The target is Pro-Pro endopeptidase from Clostridioides difficile, a protease that cuts between consecutive prolines.

Target sequence: DSTTIQQNKDTLSQIVVFPTGNYDKNEANAMVNRLANIDGKYLNALKQNNLKIKLLSGKLTDEKEYAYLKGVVPKGWEGTGKTWDDVPGLGGSTVALRIGFSNKGKGHDAINLELHETAHAIDHIVLNDISKSAQFKQIFAKEGRSLGNVNYLGVYPEEFFAESFAYYYLNQDTNSKLKSACPQTYSFLQNLAK

The binding site spans helices and loops, mixing aromatic and aliphatic side chains with exposed backbone and charged residues.

Starting 68-residue minibinder: MELDYSKLKNKKISRSALELLLEIYDELREEGELTLEAFAKAFAEYPGGMGLTMEEVEDVYEYLKENR

Computed backbone of the complex, before any changes:
Amino acid sequence: DSTTIQQNKDTLSQIVVFPTGNYDKNEANAMVNRLANIDGKYLNALKQNNLKIKLLSGKLTDEKEYAYLKGVVPKGWEGTGKTWDDVPGLGGSTVALRIGFSNKGKGHDAINLELHETAHAIDHIVLNDISKSAQFKQIFAKEGRSLGNVNYLGVYPEEFFAESFAYYYLNQDTNSKLKSACPQTYSFLQNLAK
Amino acid sequence: MELDYSKLKNKKISRSALELLLEIYDELREEGELTLEAFAKAFAEYPGGMGLTMEEVEDVYEYLKENR
């Protein structure tokens, strides 16, 4: 409902850090609006943990705190010709996201960049690494190959968790697709939100 | 794992990240290649779900150096 979404936007105003200088303000606001679809339970928990979602006008590796990633090839990216310098988002103890790279195919294969990367932070910080739990690994073994990208999502349970979370919260179409393709994962996420 | 997290400055670092960093630390030490630079570079090879700032990586390195 609209009251819940406004409360989520208010919570996100305490989490999201906008870049200095010039940036696409309309797209940055659109990214925040999509993040506001995430259940408020998780957003409140991120706030309580002092997690920041940093929106960037440039490359991840141009930020001082991520400069150590320059030139490094992430595992699974061998042979792509790409390094962390080409990666538009990062999620863990912090979240960093390039503005304008939200859509699938914009330097990543996720349905939505900001939801996928924020889901990593929720998994690790709020849910105590739930993607590595015995319960989730059993669901992953059955359904992890059902959202495509099987050599990635079907291999890494934390990536399947993050992508499933993004499908669940992005919009009605992606929510319905998750329910159809991954019914046990869908029920799992539904129960987590209660 | 035998880590006492009470001495870490940044308590926000996930258990998964800490366990990975410990494995990297021990491996590099056994190979005789343990430096902060090698430690950070080895961690940087892991996918984004483990993402830490350099300050967080340094905090863990110094903690392990004093307690491991």
């Amino acid at each position: 409902d609209s009251t819940t979404i406004q409360q989520n936007k208010d919570t996100l105003s305490q989490i999201v850090v906008f870049p200095t200088g010039n940036y696409d303000k309309n797209e940055a606001n659109a990214m925040v609006n999509r993040l506001a679809n995430i259940d408020g339970k998780y957003l409140n928990a991120l706030k309580q943990n002092n997690l920041k979602i940093k929106l960037l006008s440039g490359k991840l590796t141009d930020e001082k705190e991520y400069a150590y990633l320059k030139g490094v090839v992430p595992k699974g990216w061998e042979g792509t010709g790409k390094t962390w310098d080409d990666v538009p988002g990062l999620g863990g103890s912090t979240v960093a996201l390039r503005i304008g790279f939200s859509n699938k195919g914009k330097g990543h294969d996720a349905i939505n960049l900001e939801l996928h990367e924020t889901a990593h932070a929720i998994d690790h910080i709020v849910l105590n690494d739930i993607s590595k739990s015995a319960q989730f690994k059993q669901i992953f073994a059955k359904e992890g190959r059902s959202l495509g990208n099987v050599n990635y999502l079907g291999v890494y349970p934390e990536e399947f968790f993050a992508e499933s979370f993004a499908y669940y919260y992005l919009n009605q179409d992606t929510n319905s697709k998750l329910k159809s393709a991954c019914p046990q994962t869908y029920s799992f996420l539904q129960n987590l939100a209660k | 794992m035998e880590l006492d997290y009470s001495k870490l400055k940044n308590k926000k670092i996930s258990r998964s990240a800490l366990e990975l960093l410990l494995e990297i630390y021990d491996e590099l030490r056994e190979e005789g290649e343990l430096t902060l630079e090698a430690f950070a570079k080895a961690f940087a090879e892991y996918p984004g779900g483990m993402g830490l700032t350099m300050e967080e990586v340094e905090d863990v390195y110094e903690y392990l150096k004093e307690n491991r």

All structures and outcomes here are computed predictions, not measurements. Each design swaps binder residues in the incumbent, the best design so far, and its swaps carry forward only if it takes over.

## Design 1

Could Gly48→Tyr boost binding? No, predicted binding stays level. The loop glycine grazed target Trp84. Tyrosine packs against target Glu158, but binder Gly49 loses its hydrogen bond to target His124, perhaps cancelling the gain.

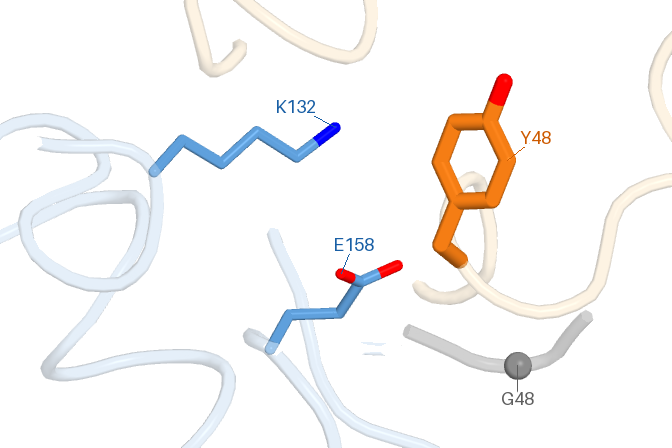
Gly48→Tyr near target Lys132 and Glu158, with the old binder overlaid on the new pose (old side chain gray, new orange, target blue). Each close-up shows one of several predicted models, with close polar atoms joined by dashes; only those that persist from model to model count as bonds in the text.

## Design 2

What's the predicted effect of Ser16→Gln? Negative. In the first helix, serine hydrogen-bonds to target Asp129 through both backbone and side chain. Glutamine bonds to target Lys132 instead, and may be too long for the original pairing.

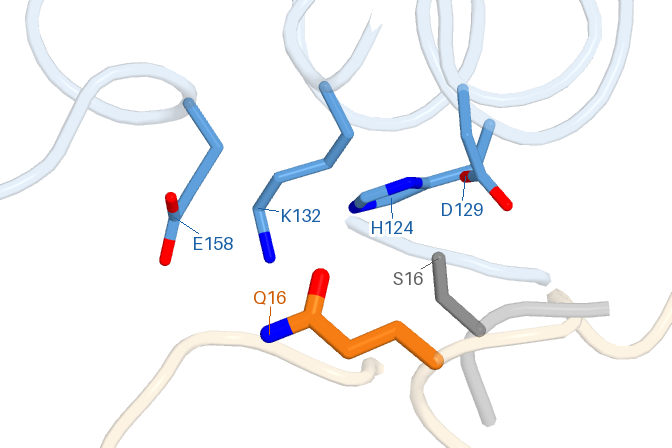
Ser16→Gln near target Asp129 and Lys132.

## Design 3

Is binding worse or better with Leu18→His/Gly51→Ile/Thr53→Ile? Neither; the prediction is unchanged. In the binder's loop, Ile51 adds packing against target Tyr66, Trp84 and Leu90, without evident benefit. Position 53 keeps its partners, and position 18 has no steady ones.

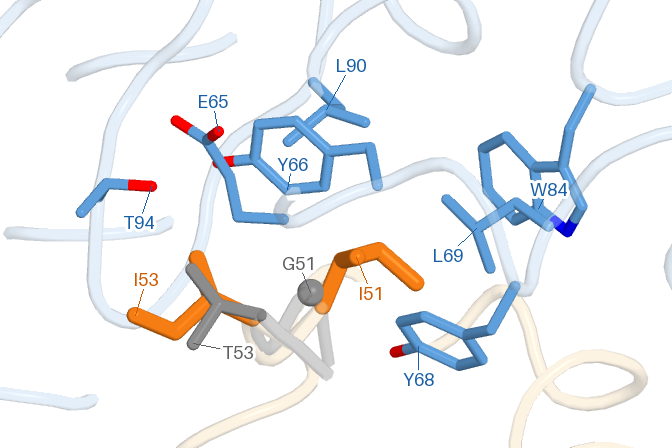
Gly51→Ile/Thr53→Ile near target Glu65, Tyr66, Trp84 and Leu90.

## Design 4

Would Tyr46→Lys/Met50→Phe/Gly51→Ile be a step backward? No, a predicted step forward, and the new incumbent. Where methionine made little contact, phenylalanine rests against target Gly92, Ser93, His124 and Ile125. Binder Ile51 again meets target Tyr66, Trp84 and Leu90, while Lys46 largely releases target Lys75. Hydrophobic burial plausibly helps, though no swap is isolated.

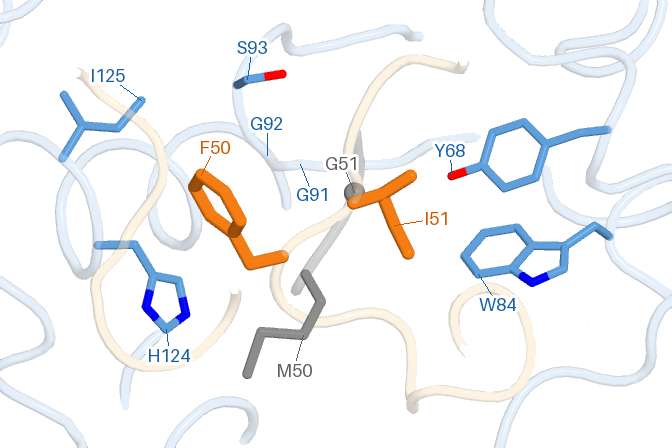
Met50→Phe/Gly51→Ile near target Trp84, Ser93, His124 and Ile125.

## Design 5

Does Ser16→Lys/Lys41→Leu/Ile51→Asn/Thr53→His improve affinity? No, predicted affinity drops sharply. The binder cannot be placed reliably, so its new contacts are unknown. Losing serine's hydrogen bonds and isoleucine's packing may contribute.

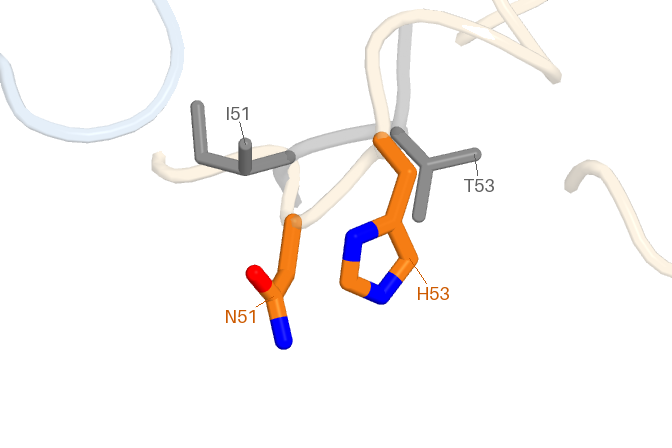
Ile51→Asn/Thr53→His, with the old binder overlaid on the new pose.

## Design 6

How does binding fare with Lys41→Ser/Pro47→Trp/Gly48→Val/Gly49→His? It is predicted to be unchanged. Replacing loosely engaged glycines, valine meets target Lys75 and Trp84, and histidine hydrogen-bonds to target Glu159. Binder Ser16 loses its side-chain bond to target Asp129, a possible offset.

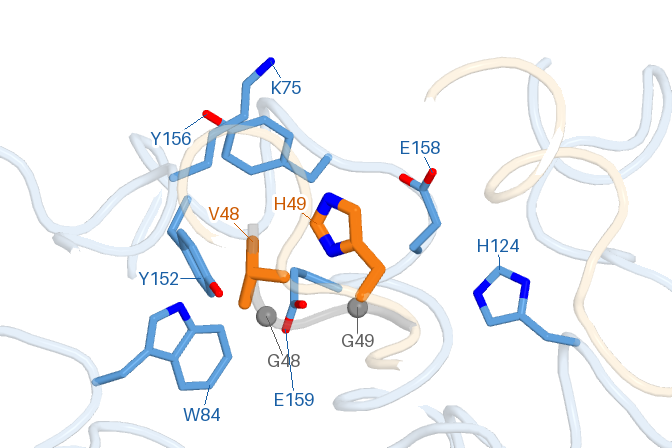
Gly48→Val/Gly49→His near target Lys75, Trp84 and Glu159.

## Design 7

Could Phe43→Tyr/Thr53→Ile/Arg68→Val strengthen binding? No, modelled binding stays level. Tyrosine engages target Tyr68 more than phenylalanine did, but binder Ala40 loses that same partner. The other swapped positions gain nothing.

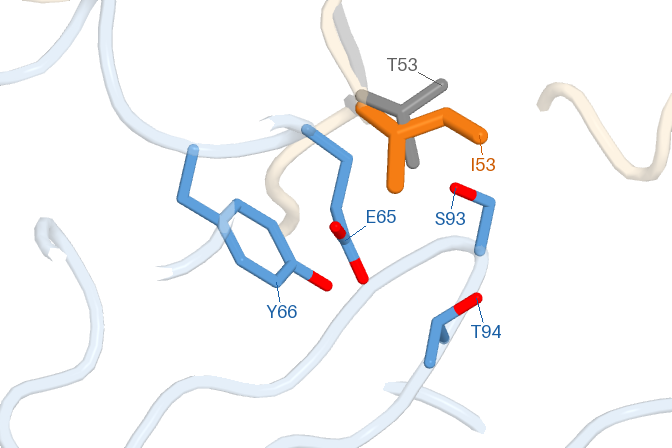
Thr53→Ile near target Glu65 and Tyr66.

## Design 8

What's the predicted effect of Lys12→Ser/Leu52→Ile/Val57→Trp? Strongly negative. Position 12 shifts from target Asn49 to Ile125, and binder Ser16 loses both bonds to target Asp129. Positions 52 and 57 still contact target Tyr68. Bulky tryptophan might tilt the binder, but the cause is not isolated.

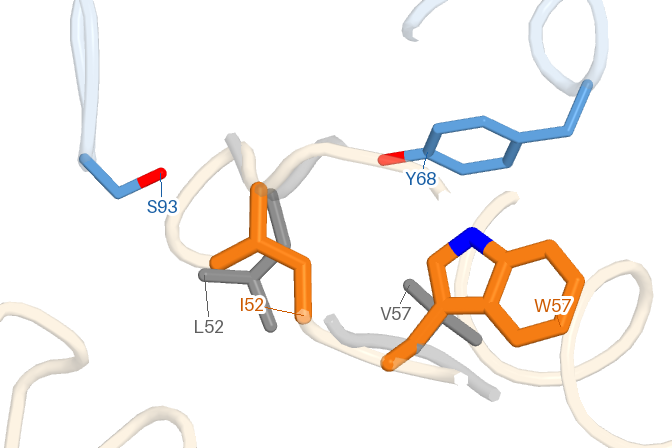
Leu52→Ile/Val57→Trp near target Tyr68 and Ser93.

## Design 9

Is binding worse or better with Lys7→Gln? Neither, by prediction. This loop position makes no lasting target contact with either side chain, so its charge probably matters little.

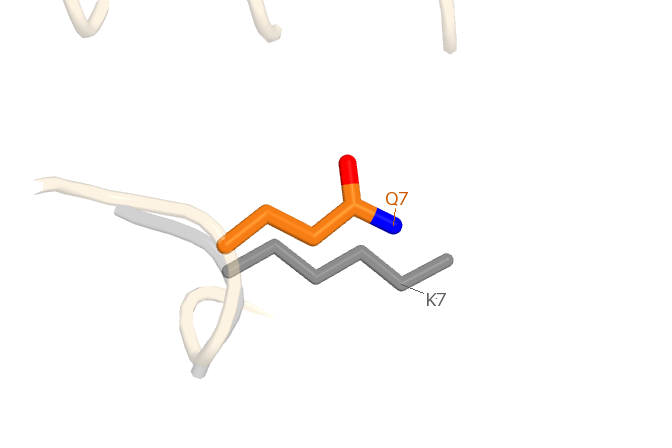
Lys7→Gln in close-up.

## Design 10

Would Pro47→Ile set the binder back? No, it is a predicted advance and becomes the incumbent. Both residues merely brush target Lys75, so direct contacts don't explain the gain. Removing proline may relax the end of the second helix.

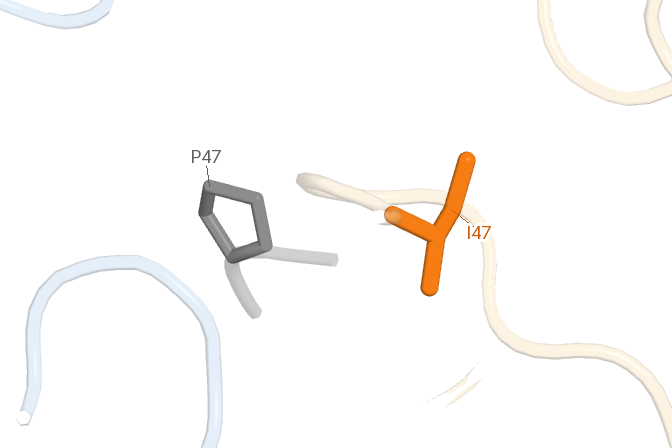
Pro47→Ile, with the old binder overlaid on the new pose.

## Design 11

Does Thr53→Ile improve affinity? No, predicted affinity is steady. Both branched side chains lie against target Glu65 and Tyr66, suggesting that threonine's hydroxyl is dispensable.

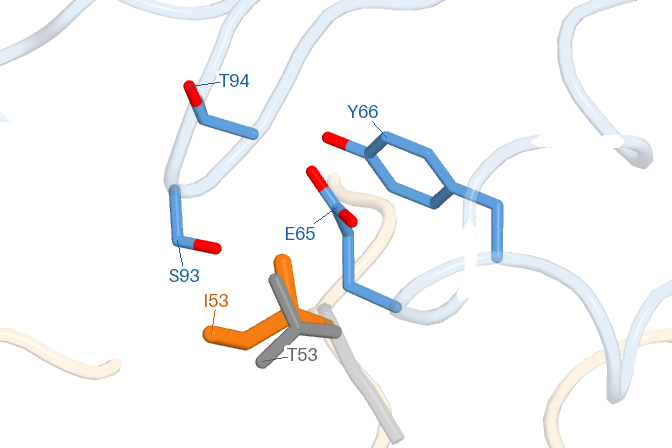
Thr53→Ile beside target Glu65 and Tyr66.

## Design 12

What becomes of binding with Lys46→Tyr/Phe50→Met/Ile51→Gly/Thr53→Ile? The prediction hardly moves, although this undoes design 4. Positions 50 and 51 shed packing, but glycine keeps the backbone bonds to target Gly91 and Ser93. Tyrosine regains target Lys75 and isoleucine reaches target Thr94, perhaps compensating.

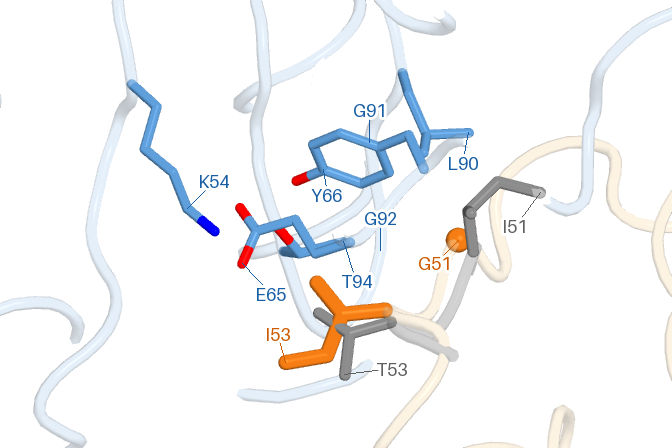
Ile51→Gly/Thr53→Ile near target Tyr66, Gly91 and Thr94.

## Design 13

Could Phe43→Tyr/Gly48→Asn/Leu52→Ala boost binding? No, it is expected to stay level. Asparagine adds a hydrogen bond to the backbone of target Lys75, while binder Ile51 loses one to target Ser93. Alanine preserves leucine's backbone bond to target Tyr68, which appears not to need a large side chain.

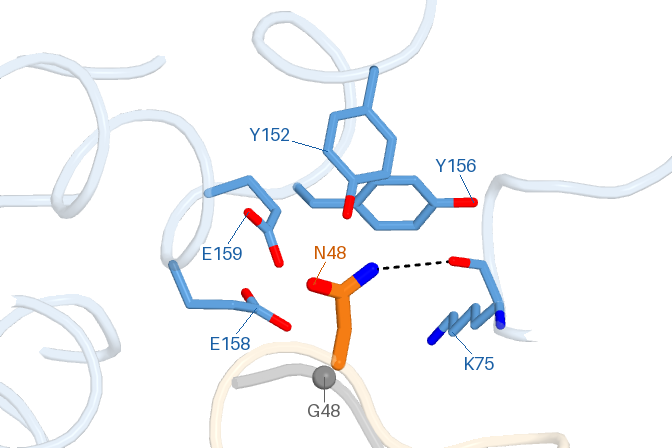
Gly48→Asn near target Lys75, Tyr156, Glu158 and Glu159.

## Design 14

What's the predicted effect of Ser14→Pro/Phe43→Tyr/Asp59→Glu? Neutral. In the binder's early loop, proline sits against target His124 as serine did. Position 43 only skims target Tyr68, and position 59 stays uninvolved.

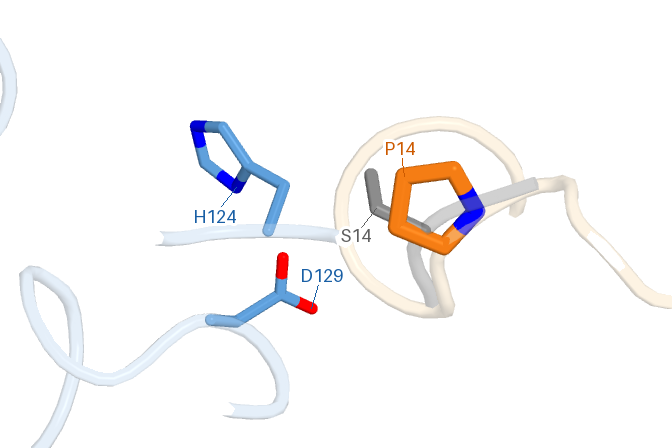
Ser14→Pro near target His124 and Asp129.

## Design 15

Is binding worse or better with Ser16→Arg/Phe50→Pro/Ile51→Gly/Glu55→Asp? Far worse, by prediction. Arginine forms a salt bridge with target Glu158, but abandons target Asp129 and approaches the like charge of target Lys132. Positions 50 and 51 also lose their packing, which may compound the damage.

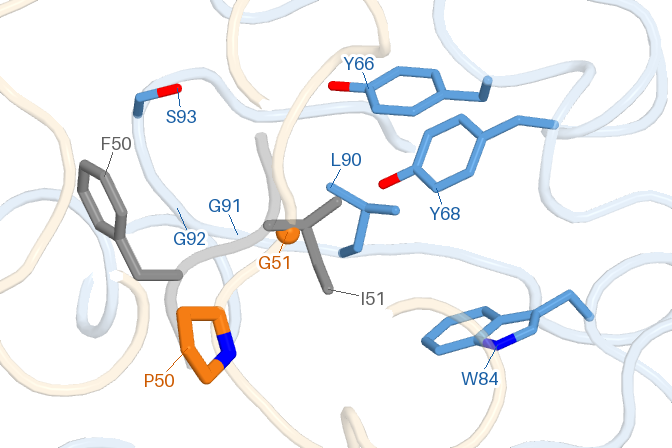
Phe50→Pro/Ile51→Gly near target Trp84, Leu90 and Gly91.

## Design 16

Would Glu45→Arg be a step backward? No, the prediction is more like standing still. This second-helix position stops packing against target Val72 but retains its backbone bond to target Lys75, which may explain why reversing the charge is tolerated.

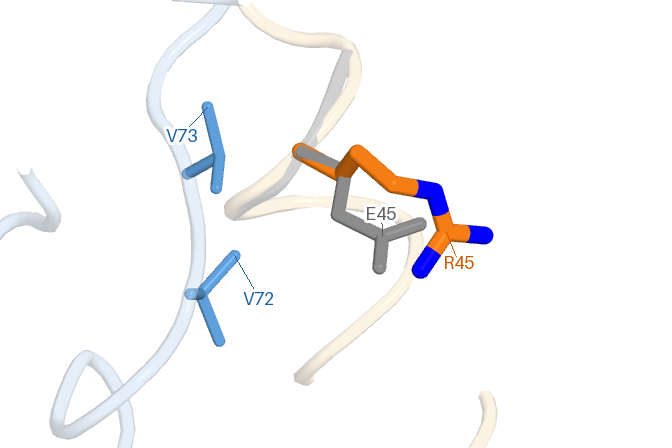
Glu45→Arg near target Val72 and Val73.

## Design 17

Does Ile47→Gln/Gly48→Arg/Leu52→Met/Thr53→Gln raise affinity? No, computed affinity holds steady. Unlike glycine, arginine forms a salt bridge with target Glu159 and hydrogen-bonds to target Tyr152, while binder Gln53 bonds to target Thr94. These polar contacts may only repay the cost of displacing water.

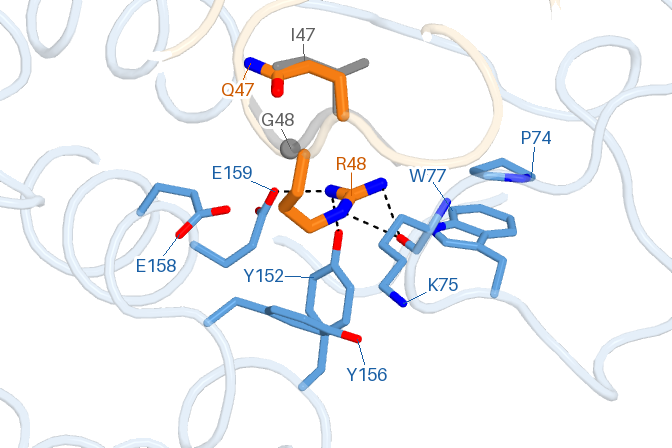
Ile47→Gln/Gly48→Arg near target Lys75, Tyr152 and Glu159.

## Design 18

How does binding fare with Ser16→His/Ala40→Met/Lys46→Trp/Gly49→Met? It is predicted to be severely impaired. Histidine forfeits serine's bonds to target Asp129, a plausible but unisolated cause. New packing by binder Trp46 on target Lys75, and by binder Met49 on target Tyr156 and Glu158, brings no rescue.

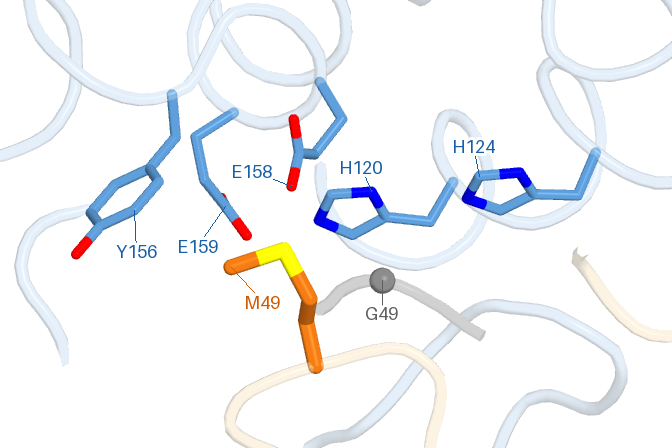
Gly49→Met near target Tyr156 and Glu158.

## Design 19

Could Ser14→Pro/Glu45→Arg/Ile47→Ala/Thr53→Ile boost binding? Yes, predicted binding rises slightly, and this becomes the incumbent. The swapped positions gain no partners, so any benefit seems indirect: binder Ser16 now also packs against target Asp129, and binder Lys41 engages target Lys70 and Val72. No single swap can take the credit.

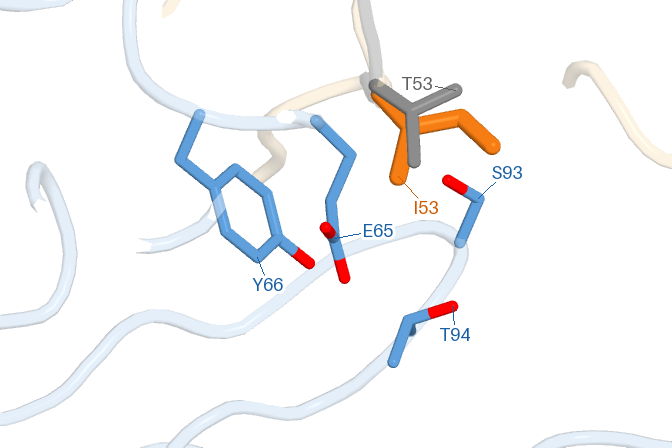
Thr53→Ile with target Glu65, Tyr66, Ser93 and Thr94.

## What the target wants

Design 19 is the best overall, predicted to bind far better than the start. It carries Ser14→Pro/Glu45→Arg/Tyr46→Lys/Pro47→Ala/Met50→Phe/Gly51→Ile/Thr53→Ile.

Final sequence: MELDYSKLKNKKIPRSALELLLEIYDELREEGELTLEAFAKAFARKAGGFILIMEEVEDVYEYLKENR

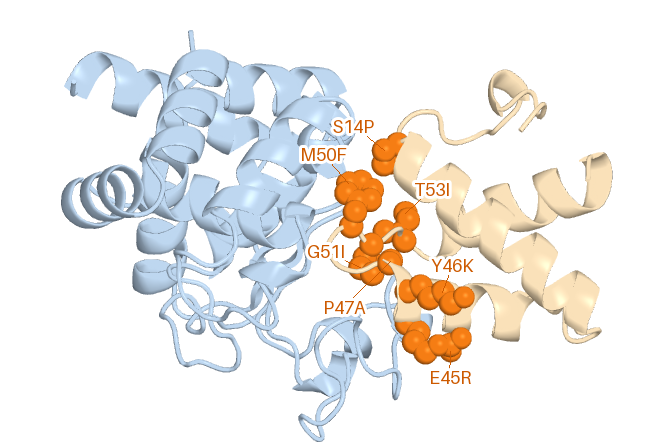
The final complex, with the target pale blue, the binder pale orange and side chains that differ from the start as orange spheres.

The predictions favor a small hydrogen-bonding serine at binder position 16, facing target Asp129. They also favor hydrophobic loop residues: Phe50 against target His124 and Ile125, and Ile51 against target Tyr66, Trp84 and Leu90. That pair is not indispensable, since methionine and glycine do about as well alongside binder Tyr46, Ile47 and Ile53.

Backbone hydrogen bonds from binder positions 51, 52 and 54 support the modelled interface, as does packing by binder Ala40, Phe43, Ala44 and Met54 around target Tyr68. At position 47, isoleucine is favored over proline, and alanine appears acceptable. Positions 14, 45 and 53 tolerate the alternatives seen in the final design.

The predictions offer no net reward for extra contacts from positions 48 and 49. They argue against combining Lys12→Ser/Leu52→Ile/Val57→Trp and, most consistently, against larger side chains at position 16.